# Reading a Binder Against Dihydrofolate Reductase, One Mutant at a Time

Our target was dihydrofolate reductase from Pseudomonas, the enzyme that reduces dihydrofolate to tetrahydrofolate. Every structure and every verdict on binding in this talk was computed; nothing was measured at the bench.

Target sequence: MHNLCLIAAFGNNGQVGLNKQLPWDLPEELKHFKDTTLKSTVIMGRETFQSIGFPLPNRNNIVISSKLTYLPGVTIFRTLDDALESVKSHPRVFVIGGPSLWQEALDKADHLVLSEVNYDGEADVSLPESFFEGVRKDFVIKVVRHKPEFTATFWTRARPV

We began from a 63-residue minibinder.

Starting design: VSVEEAKTEADKEVVRLARKAQKRYKGIKIFLDDNGVEVKLSGEEDSSDDWNKLVDIFEKGEQ

Co-folded model of the target and the binder:
Amino acid sequence: MHNLCLIAAFGNNGQVGLNKQLPWDLPEELKHFKDTTLKSTVIMGRETFQSIGFPLPNRNNIVISSKLTYLPGVTIFRTLDDALESVKSHPRVFVIGGPSLWQEALDKADHLVLSEVNYDGEADVSLPESFFEGVRKDFVIKVVRHKPEFTATFWTRARPV
Amino acid sequence: VSVEEAKTEADKEVVRLARKAQKRYKGIKIFLDDNGVEVKLSGEEDSSDDWNKLVDIFEKGEQ
Repeated sequence: MHNLCLIAAFGNNGQVGLNKQLPWDLPEELKHFKDTTLKSTVIMGRETFQSIGFPLPNRNNIVISSKLTYLPGVTIFRTLDDALESVKSHPRVFVIGGPSLWQEALDKADHLVLSEVNYDGEADVSLPESFFEGVRKDFVIKVVRHKPEFTATFWTRARPV
Repeated sequence: VSVEEAKTEADKEVVRLARKAQKRYKGIKIFLDDNGVEVKLSGEEDSSDDWNKLVDIFEKGEQ
């Protein structure tokens, strides 16, 4: 896989979810996500698909689940590795969540698109510090886009010196 | 940061694009270190097109 990217948005303390939804309402961040992933392949866990509630339009939707066999509008694989094998020739592949899938995919990713949302509120789903430690260890920032309510960052896996 | 200071062809293309954009927007800054070129986009103007172009260059340069 030469073009695997993780895309995630998180609050100041790693918050990613509250009551099966995003903890915030930021139309500009949703537009950023859409514009970044449009016409690509998106891979997600079952809980993330349930939170979204429908296949994302104009994208190839893949759901990772060992229990499901059929969902309209999506392709199902039992494992991340099977999904990645099936799309190895695709030009752009994004893992869009949740936290366990992001953590599993981090060692395989070539790039990261991370949105740092200025949010200090409640969450019941968060990215652990170990995820951010892995990002800082293995990746370098290449582009930073500052917006009033969030900062988008693009990261490339660091090359050996 | 000049194009000549960048080490890879992808980084040189990024510097060219970023310097062209700097003529239109004052919020674009270019940095170079041992990890290569980094671009910061800031300011009130919509920079989504510049973001997409820069990301495309880095993604293709990694292949």

In the model, the binder met the target with two elements. Its strand 2 ran alongside the target strand around Lys142 to His146, with backbone hydrogen bonds from binder Val39 and Leu41. Its helix 2 lay over a mixed surface. There, binder Trp51 touched target His32, Val143, Arg145, Ala152, Thr153 and Phe154, while binder Phe58 covered Lys142, Val143 and Phe154. Binder Glu59 formed a salt bridge with target Arg92, and binder Asp46, in the loop between strand and helix, formed one with target Arg145.

Each mutant was built on the working design, meaning the best one so far, and compared with it.

## Mutant 1: L41Y

If we introduced L41Y, what we would see was much looser predicted binding, so the working design stayed as it was. Leu41 sat on binder strand 2, where its side chain packed against target Val143 and Arg145 and its backbone bonded to Val144 and His146. With tyrosine there, the model could not settle on a trustworthy placement, so no new contacts can be read. A plausible reason is size: tyrosine is considerably bulkier than leucine.

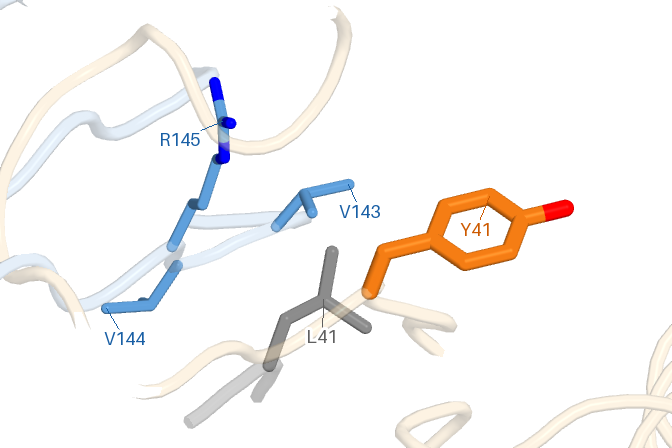
Close-up of L41Y, the variant laid onto the earlier design's pose, with the old side chain in gray, the new one in orange and target residues Val143, Val144 and Arg145 in blue. These views use one predicted model apiece and draw its polar contacts as dashes; the text counts only contacts that most of the models share.

## Mutant 2: V37Y, W51N, F58V and E59D

With V37Y, W51N, F58V and E59D together, binding was predicted to weaken greatly, and none of the four was kept. Val37, on strand 2, had only grazed target Lys142. The other three were on helix 2: Trp51 and Phe58 supplied broad aromatic contact, and Glu59 paired with Arg92 while packing on His111 and Phe154. The model gave no reliable pose for the mutant. The loss of two large aromatic side chains probably hurt, but the replacements came together, so the blame cannot be divided.

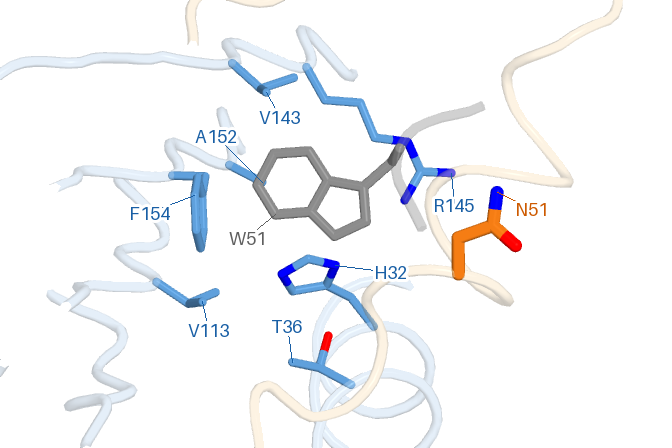
Close-up of W51N, the variant laid onto the earlier design's pose, with target residues His32, Thr36, Val113, Val143, Arg145, Ala152 and Phe154.

## Mutant 3: G36N

Variant G36N, judged against the target, showed a predicted loss in affinity, and the working design was unchanged. Gly36 lay in the loop leading into strand 2 and came only marginally near target Lys142. The asparagine version had no dependable pose, so its contacts are unknown. Glycine has no side chain beyond a hydrogen, and we can infer that this tight spot tolerated an added one poorly.

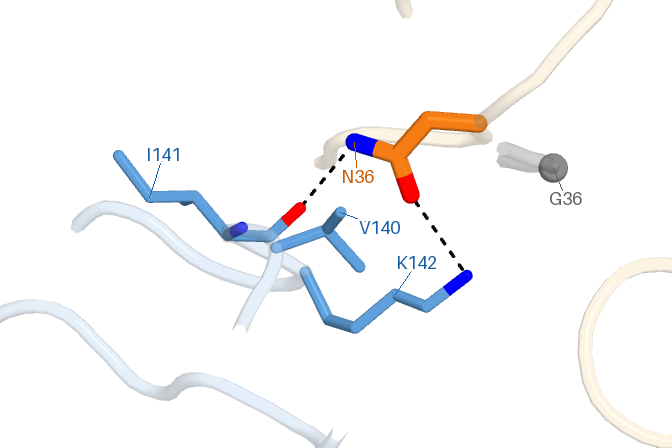
Close-up of G36N with target residues Val140, Ile141 and Lys142.

## Mutant 4: G36D

If we introduced G36D, what we would see was, again, looser predicted binding, and glycine remained. On paper the idea had appeal: an acidic side chain near the positive charge of target Lys142. The model, however, found no placement to be confident in, and so showed no such pairing. As with asparagine, the likely problem was having a side chain there at all.

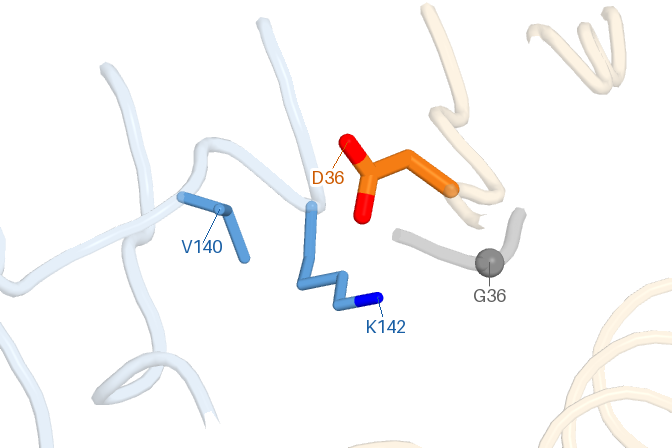
Close-up of G36D with target residues Val140 and Lys142.

## Mutant 5: S48E

With S48E, binding was predicted to weaken, and the working design kept its serine. Ser48 stood at the start of helix 2, making slight contact with target Arg145. A glutamate might have been expected to enjoy that positive charge, yet the interface could not be modelled with confidence. Glutamate is much larger than serine, and crowding is one possible explanation.

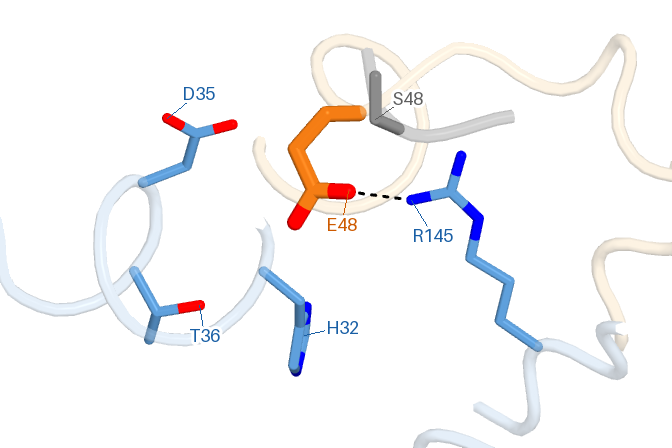
Close-up of S48E with target residues His32, Asp35, Thr36 and Arg145.

## Mutant 6: G36S, E38D, S47R and F58W

Variant G36S, E38D, S47R and F58W, judged against the target, gave a large predicted loss in affinity, and all four replacements were dropped. Before the change, Gly36 scarcely met Lys142, Glu38 on strand 2 packed on target Ile141, Ser47 in the loop hydrogen-bonded to Arg145, and Phe58 covered Lys142, Val143 and Phe154. Afterwards there was no pose worth reading. S47R did put a positive charge near the target's own Arg145, which may have contributed, but nothing here isolates it.

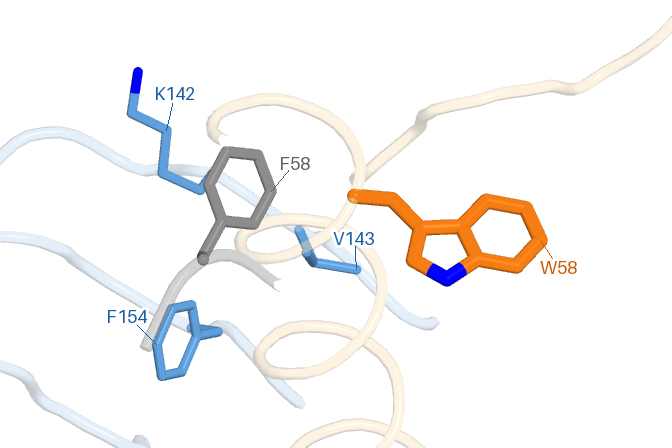
Close-up of F58W, the variant laid onto the earlier design's pose, with target residues Lys142, Val143 and Phe154.

## Mutant 7: S47Q

If we introduced S47Q, what we would see was much looser predicted binding, so serine stayed. This replacement stood alone. Ser47 had offered target Arg145 a hydrogen bond from a small side chain. Glutamine can also hydrogen-bond, but the model no longer held a convincing pose. Since polarity was retained, the extra length is the likelier culprit.

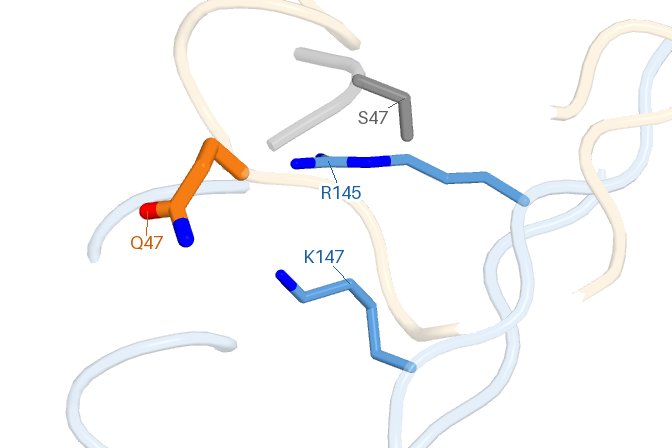
Close-up of S47Q, the variant laid onto the earlier design's pose, with target residues Arg145 and Lys147.

## Mutant 8: E59I

With E59I, binding was predicted to improve, and Ile59 became part of the working design. Glu59, on helix 2, had held a salt bridge with target Arg92 and packed on His111 and Phe154. Isoleucine gave up the salt bridge but packed on Cys5, Arg92, His111 and Phe154. Elsewhere, binder Val37 gained a backbone hydrogen bond to Lys142, and Ser48 gained hydrogen bonds to Lys31 and Asp35, while Glu62 lost its contact with Thr156. The inference is that a greasy side chain suited this largely nonpolar patch better than a charged one.

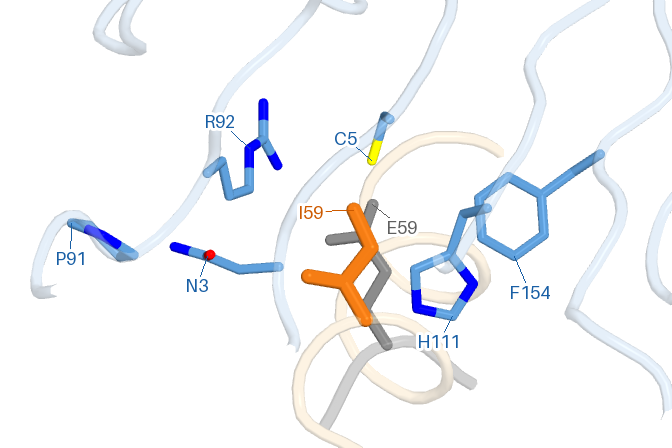
Close-up of E59I with target residues Asn3, Cys5, Pro91, Arg92, His111 and Phe154.

## Mutant 9: V37Q

Variant V37Q, judged against the target, showed a large predicted loss in affinity, and the working design stood. Val37's one contact was the hydrogen bond from its backbone to target Lys142. A side-chain change need not break such a bond, yet the model lost its confident pose. Glutamine is longer and more polar than valine; either trait might matter, and the contacts do not say which.

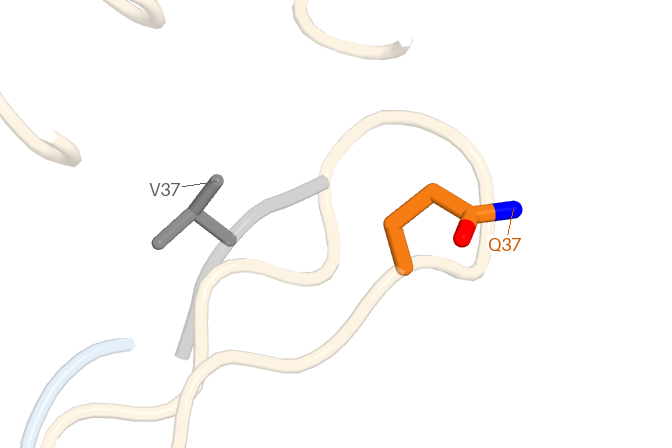
Close-up of V37Q, the variant laid onto the earlier design's pose, with no target residue close enough to be drawn.

## Mutant 10: V37W

If we introduced V37W, what we would see was much looser predicted binding once more, and Val37 was retained. Tryptophan is largely hydrophobic, so polarity alone cannot account for the trouble at this position. Again there was no reliable pose to examine. What tryptophan and glutamine share is being larger than valine, which points, tentatively, to limited room.

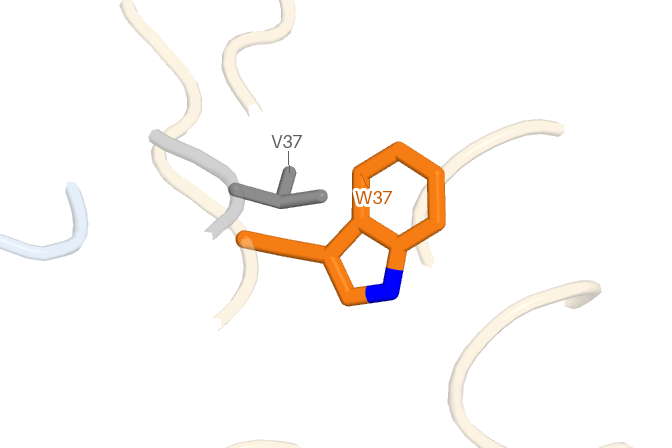
Close-up of V37W, with no target residue close enough to be drawn.

## Mutant 11: K40E

With K40E, binding was predicted to improve, and Glu40 joined Ile59 in the working design. Residue 40 sat on strand 2 and packed on target Val144 both before and after, so the contact list barely explains the gain. Charge may do so: this stretch of the target carries Lys142, Arg145 and Lys147, and the replacement exchanged a positive side chain for a negative one.

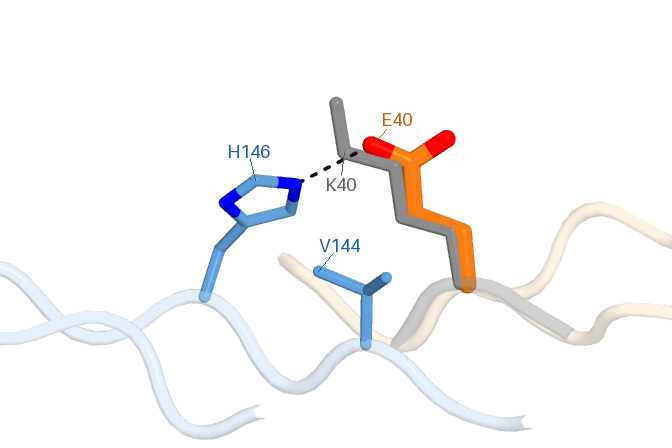
Close-up of K40E with target residues Val144 and His146.

## Mutant 12: F58Y

Variant F58Y, judged against the target, showed a large predicted gain in affinity, and Tyr58 was carried forward. The residue faced the target from helix 2. Phenylalanine had packed on Lys142, Val143 and Phe154; tyrosine kept Lys142 and Phe154 but not Val143. Binder Glu38 also picked up packing on Val144. Tyrosine preserves the aromatic ring and adds a polar hydroxyl, which may suit a site next to a lysine, though the contacts alone do not explain so large a gain.

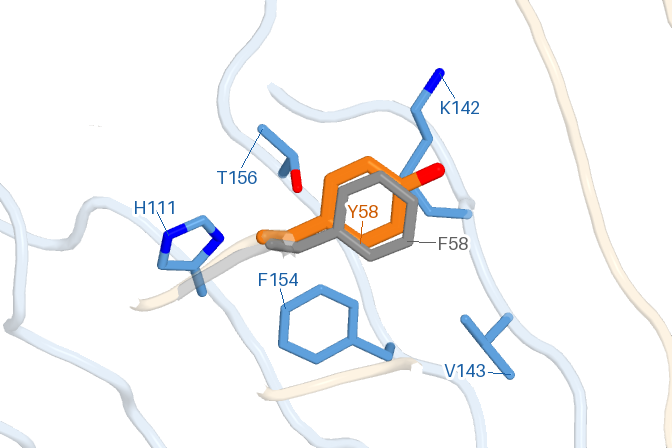
Close-up of F58Y with target residues His111, Lys142, Val143, Phe154 and Thr156.

## Mutant 13: V37E

If we introduced V37E, what we would see was much looser predicted binding, and the working design kept valine. This time the binder shifted on the target. Glu37 had no steady contact, and Asn35 lost both its packing on Val140 and its backbone bond to Lys142. Glu38 lost Ile141. New contacts came from binder Gly27, Ile28 and Lys29 to target residues 144 to 146, but they did not compensate. Glutamate is also larger than valine, in keeping with the limited-room idea.

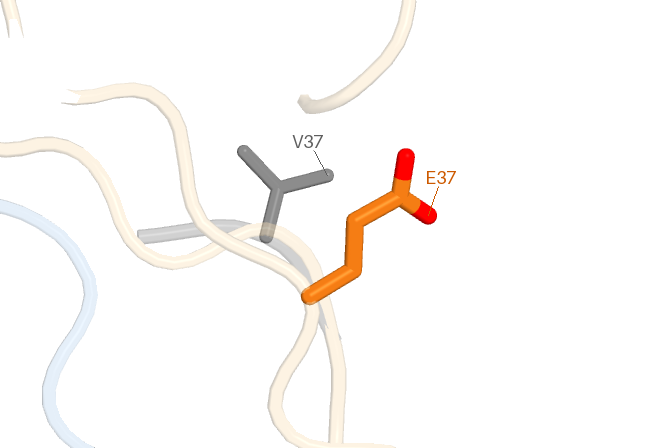
Close-up of V37E, the old binder laid onto the new pose, with no target residue close enough to be drawn.

## Mutant 14: Y58H

With Y58H, binding was predicted to weaken, so Tyr58 stayed. Histidine still packed on target Lys142 and Phe154, just as tyrosine had. Around it, binder Ser47, Trp51 and Glu62 gained contacts with Arg145, Thr153 and His111, while Glu38, Asp46 and Ser48 lost packing on Val144, Arg145 and Asp35. The tally is mixed; histidine's smaller ring may simply have filled the site less well.

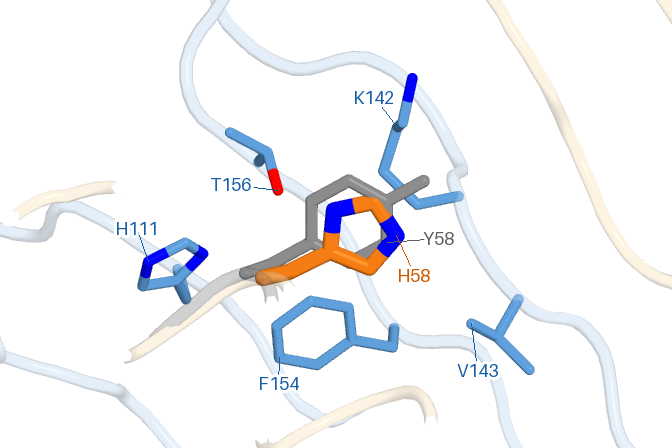
Close-up of Y58H with target residues His111, Lys142, Val143, Phe154 and Thr156.

## Mutant 15: W51I

Variant W51I, judged against the target, showed a large predicted loss in affinity, and tryptophan was retained. In the working design, Trp51 packed on target His32, Val113, Val143, Arg145, Ala152 and Phe154 and hydrogen-bonded to Thr36. Isoleucine touched Arg145 alone. Binder Asp46 also lost its salt bridge with Arg145. Isoleucine is hydrophobic too, so the shortfall was most likely one of size.

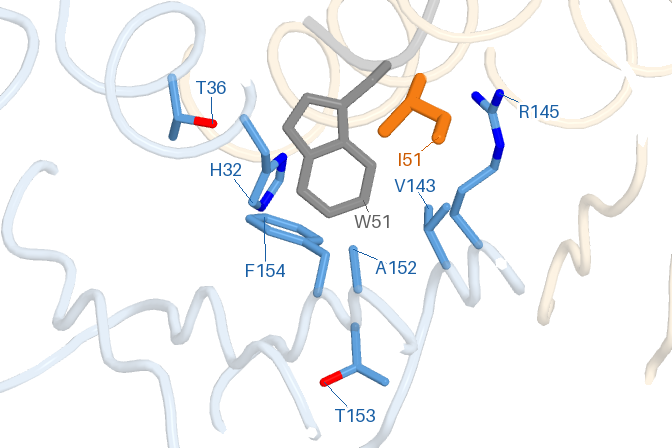
Close-up of W51I with target residues His32, Thr36, Val143, Arg145, Ala152, Thr153 and Phe154.

## Mutant 16: L41I

If we introduced L41I, what we would see was steady predicted binding, and the working design kept leucine. Ile41 held the same backbone bonds to target Val144 and His146 and the same packing on Arg145. Trp51 added a contact with Thr153. Leucine and isoleucine are equal in size and similarly hydrophobic, which fits the near-tie.

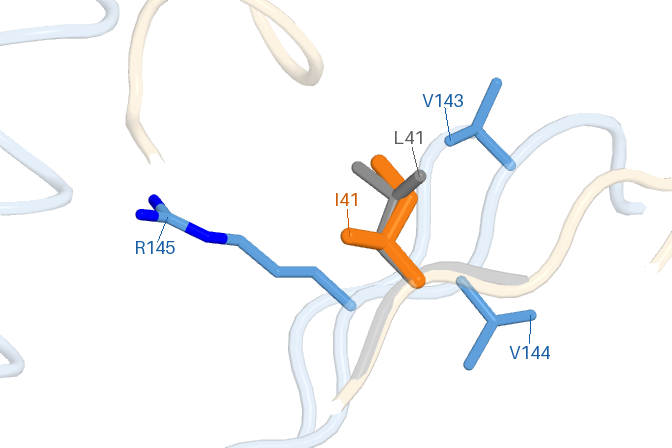
Close-up of L41I with target residues Val143, Val144 and Arg145.

## Mutant 17: L17F, E38L, S47T and E62S

With L17F, E38L, S47T and E62S together, binding was predicted to improve, and all four entered the working design. Residue 17, on helix 1, had no steady target contact before or after. Residue 38 went from packing on Ile141 and Val144 to packing on Ile141, Lys142 and Val143. Residue 47 still only brushed Arg145. Residue 62, near the end of helix 2, exchanged a faint touch on target His2 for a hydrogen bond to His111. Leucine's hydrophobic contact may have helped, but the four were never separated.

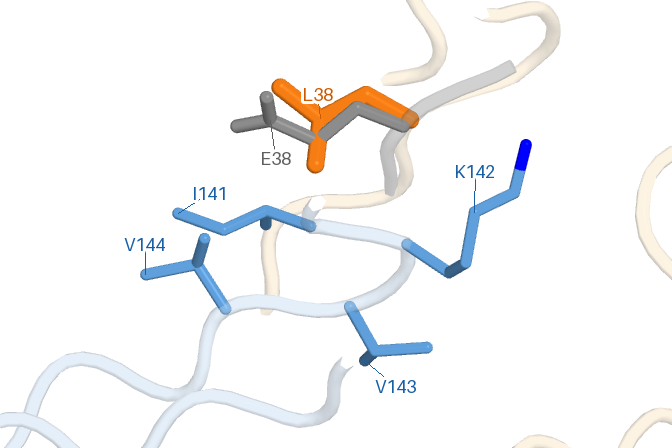
Close-up of E38L with target residues Ile141, Lys142, Val143 and Val144.

## Mutant 18: D46E

Variant D46E, judged against the target, showed no real change in predicted affinity, and Asp46 stayed. Glutamate kept the packing and salt bridge with target Arg145 and added a salt bridge with Lys147. Tyr58 and Gln63 gained contacts with Val143 and Asn3, while Leu41 lost Val143. Both residues carry the same negative charge, which fits the even result.

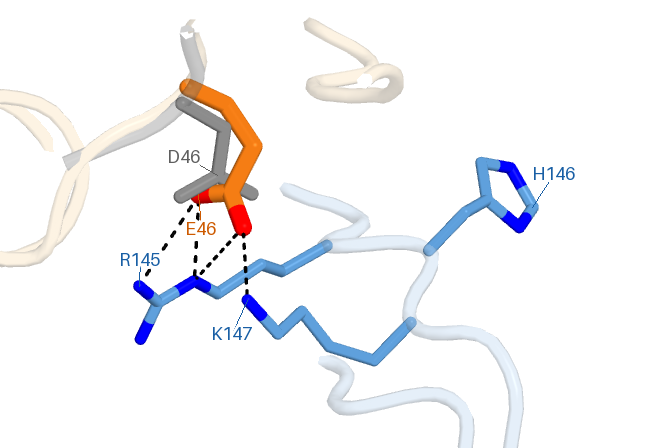
Close-up of D46E with target residues Arg145, His146 and Lys147.

## The design we ended with

The best design was the one from mutant 17, carrying L17F, E38L, K40E, S47T, F58Y, E59I and E62S. It was predicted to bind far better than the start, with a confidently modelled interface.

Final design: VSVEEAKTEADKEVVRFARKAQKRYKGIKIFLDDNGVLVELSGEEDTSDDWNKLVDIYIKGSQ

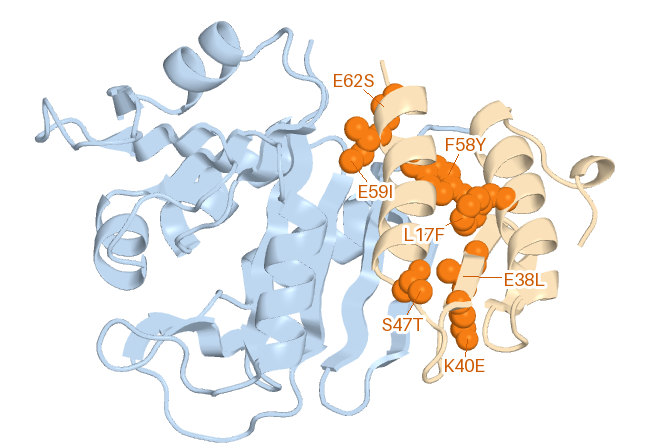
The whole final complex, target in pale blue and binder in pale orange, with the side chains that differ from the start shown as orange spheres.

## What this target wants from a binder

The predictions favor a strand that bonds through its backbone to target Lys142, Val144 and His146, beside a helix that presents large side chains. On that helix, position 51 wants tryptophan; isoleucine lost most of its contacts. Position 58 favors tyrosine over phenylalanine, and over histidine. Position 59 favors hydrophobic isoleucine over glutamate, even at the cost of a salt bridge.

On the strand, position 41 accepts leucine or isoleucine but not bulky tyrosine, and position 37 should stay valine, since glutamine, tryptophan and glutamate all fared much worse. The target's basic stretch favors acid at position 40 and, equally well as aspartate or glutamate, at position 46. Negative charge is no cure-all, though: it failed at positions 36, 37 and 48.

Position 36 should remain glycine, and position 48 a small serine rather than glutamate. Position 47 also seems to want a small side chain: glutamine failed there alone, while threonine was accepted only as part of a group. Leucine at 38 and serine at 62 look promising by their contacts, but they arrived together with two other replacements, so their separate worth remains open.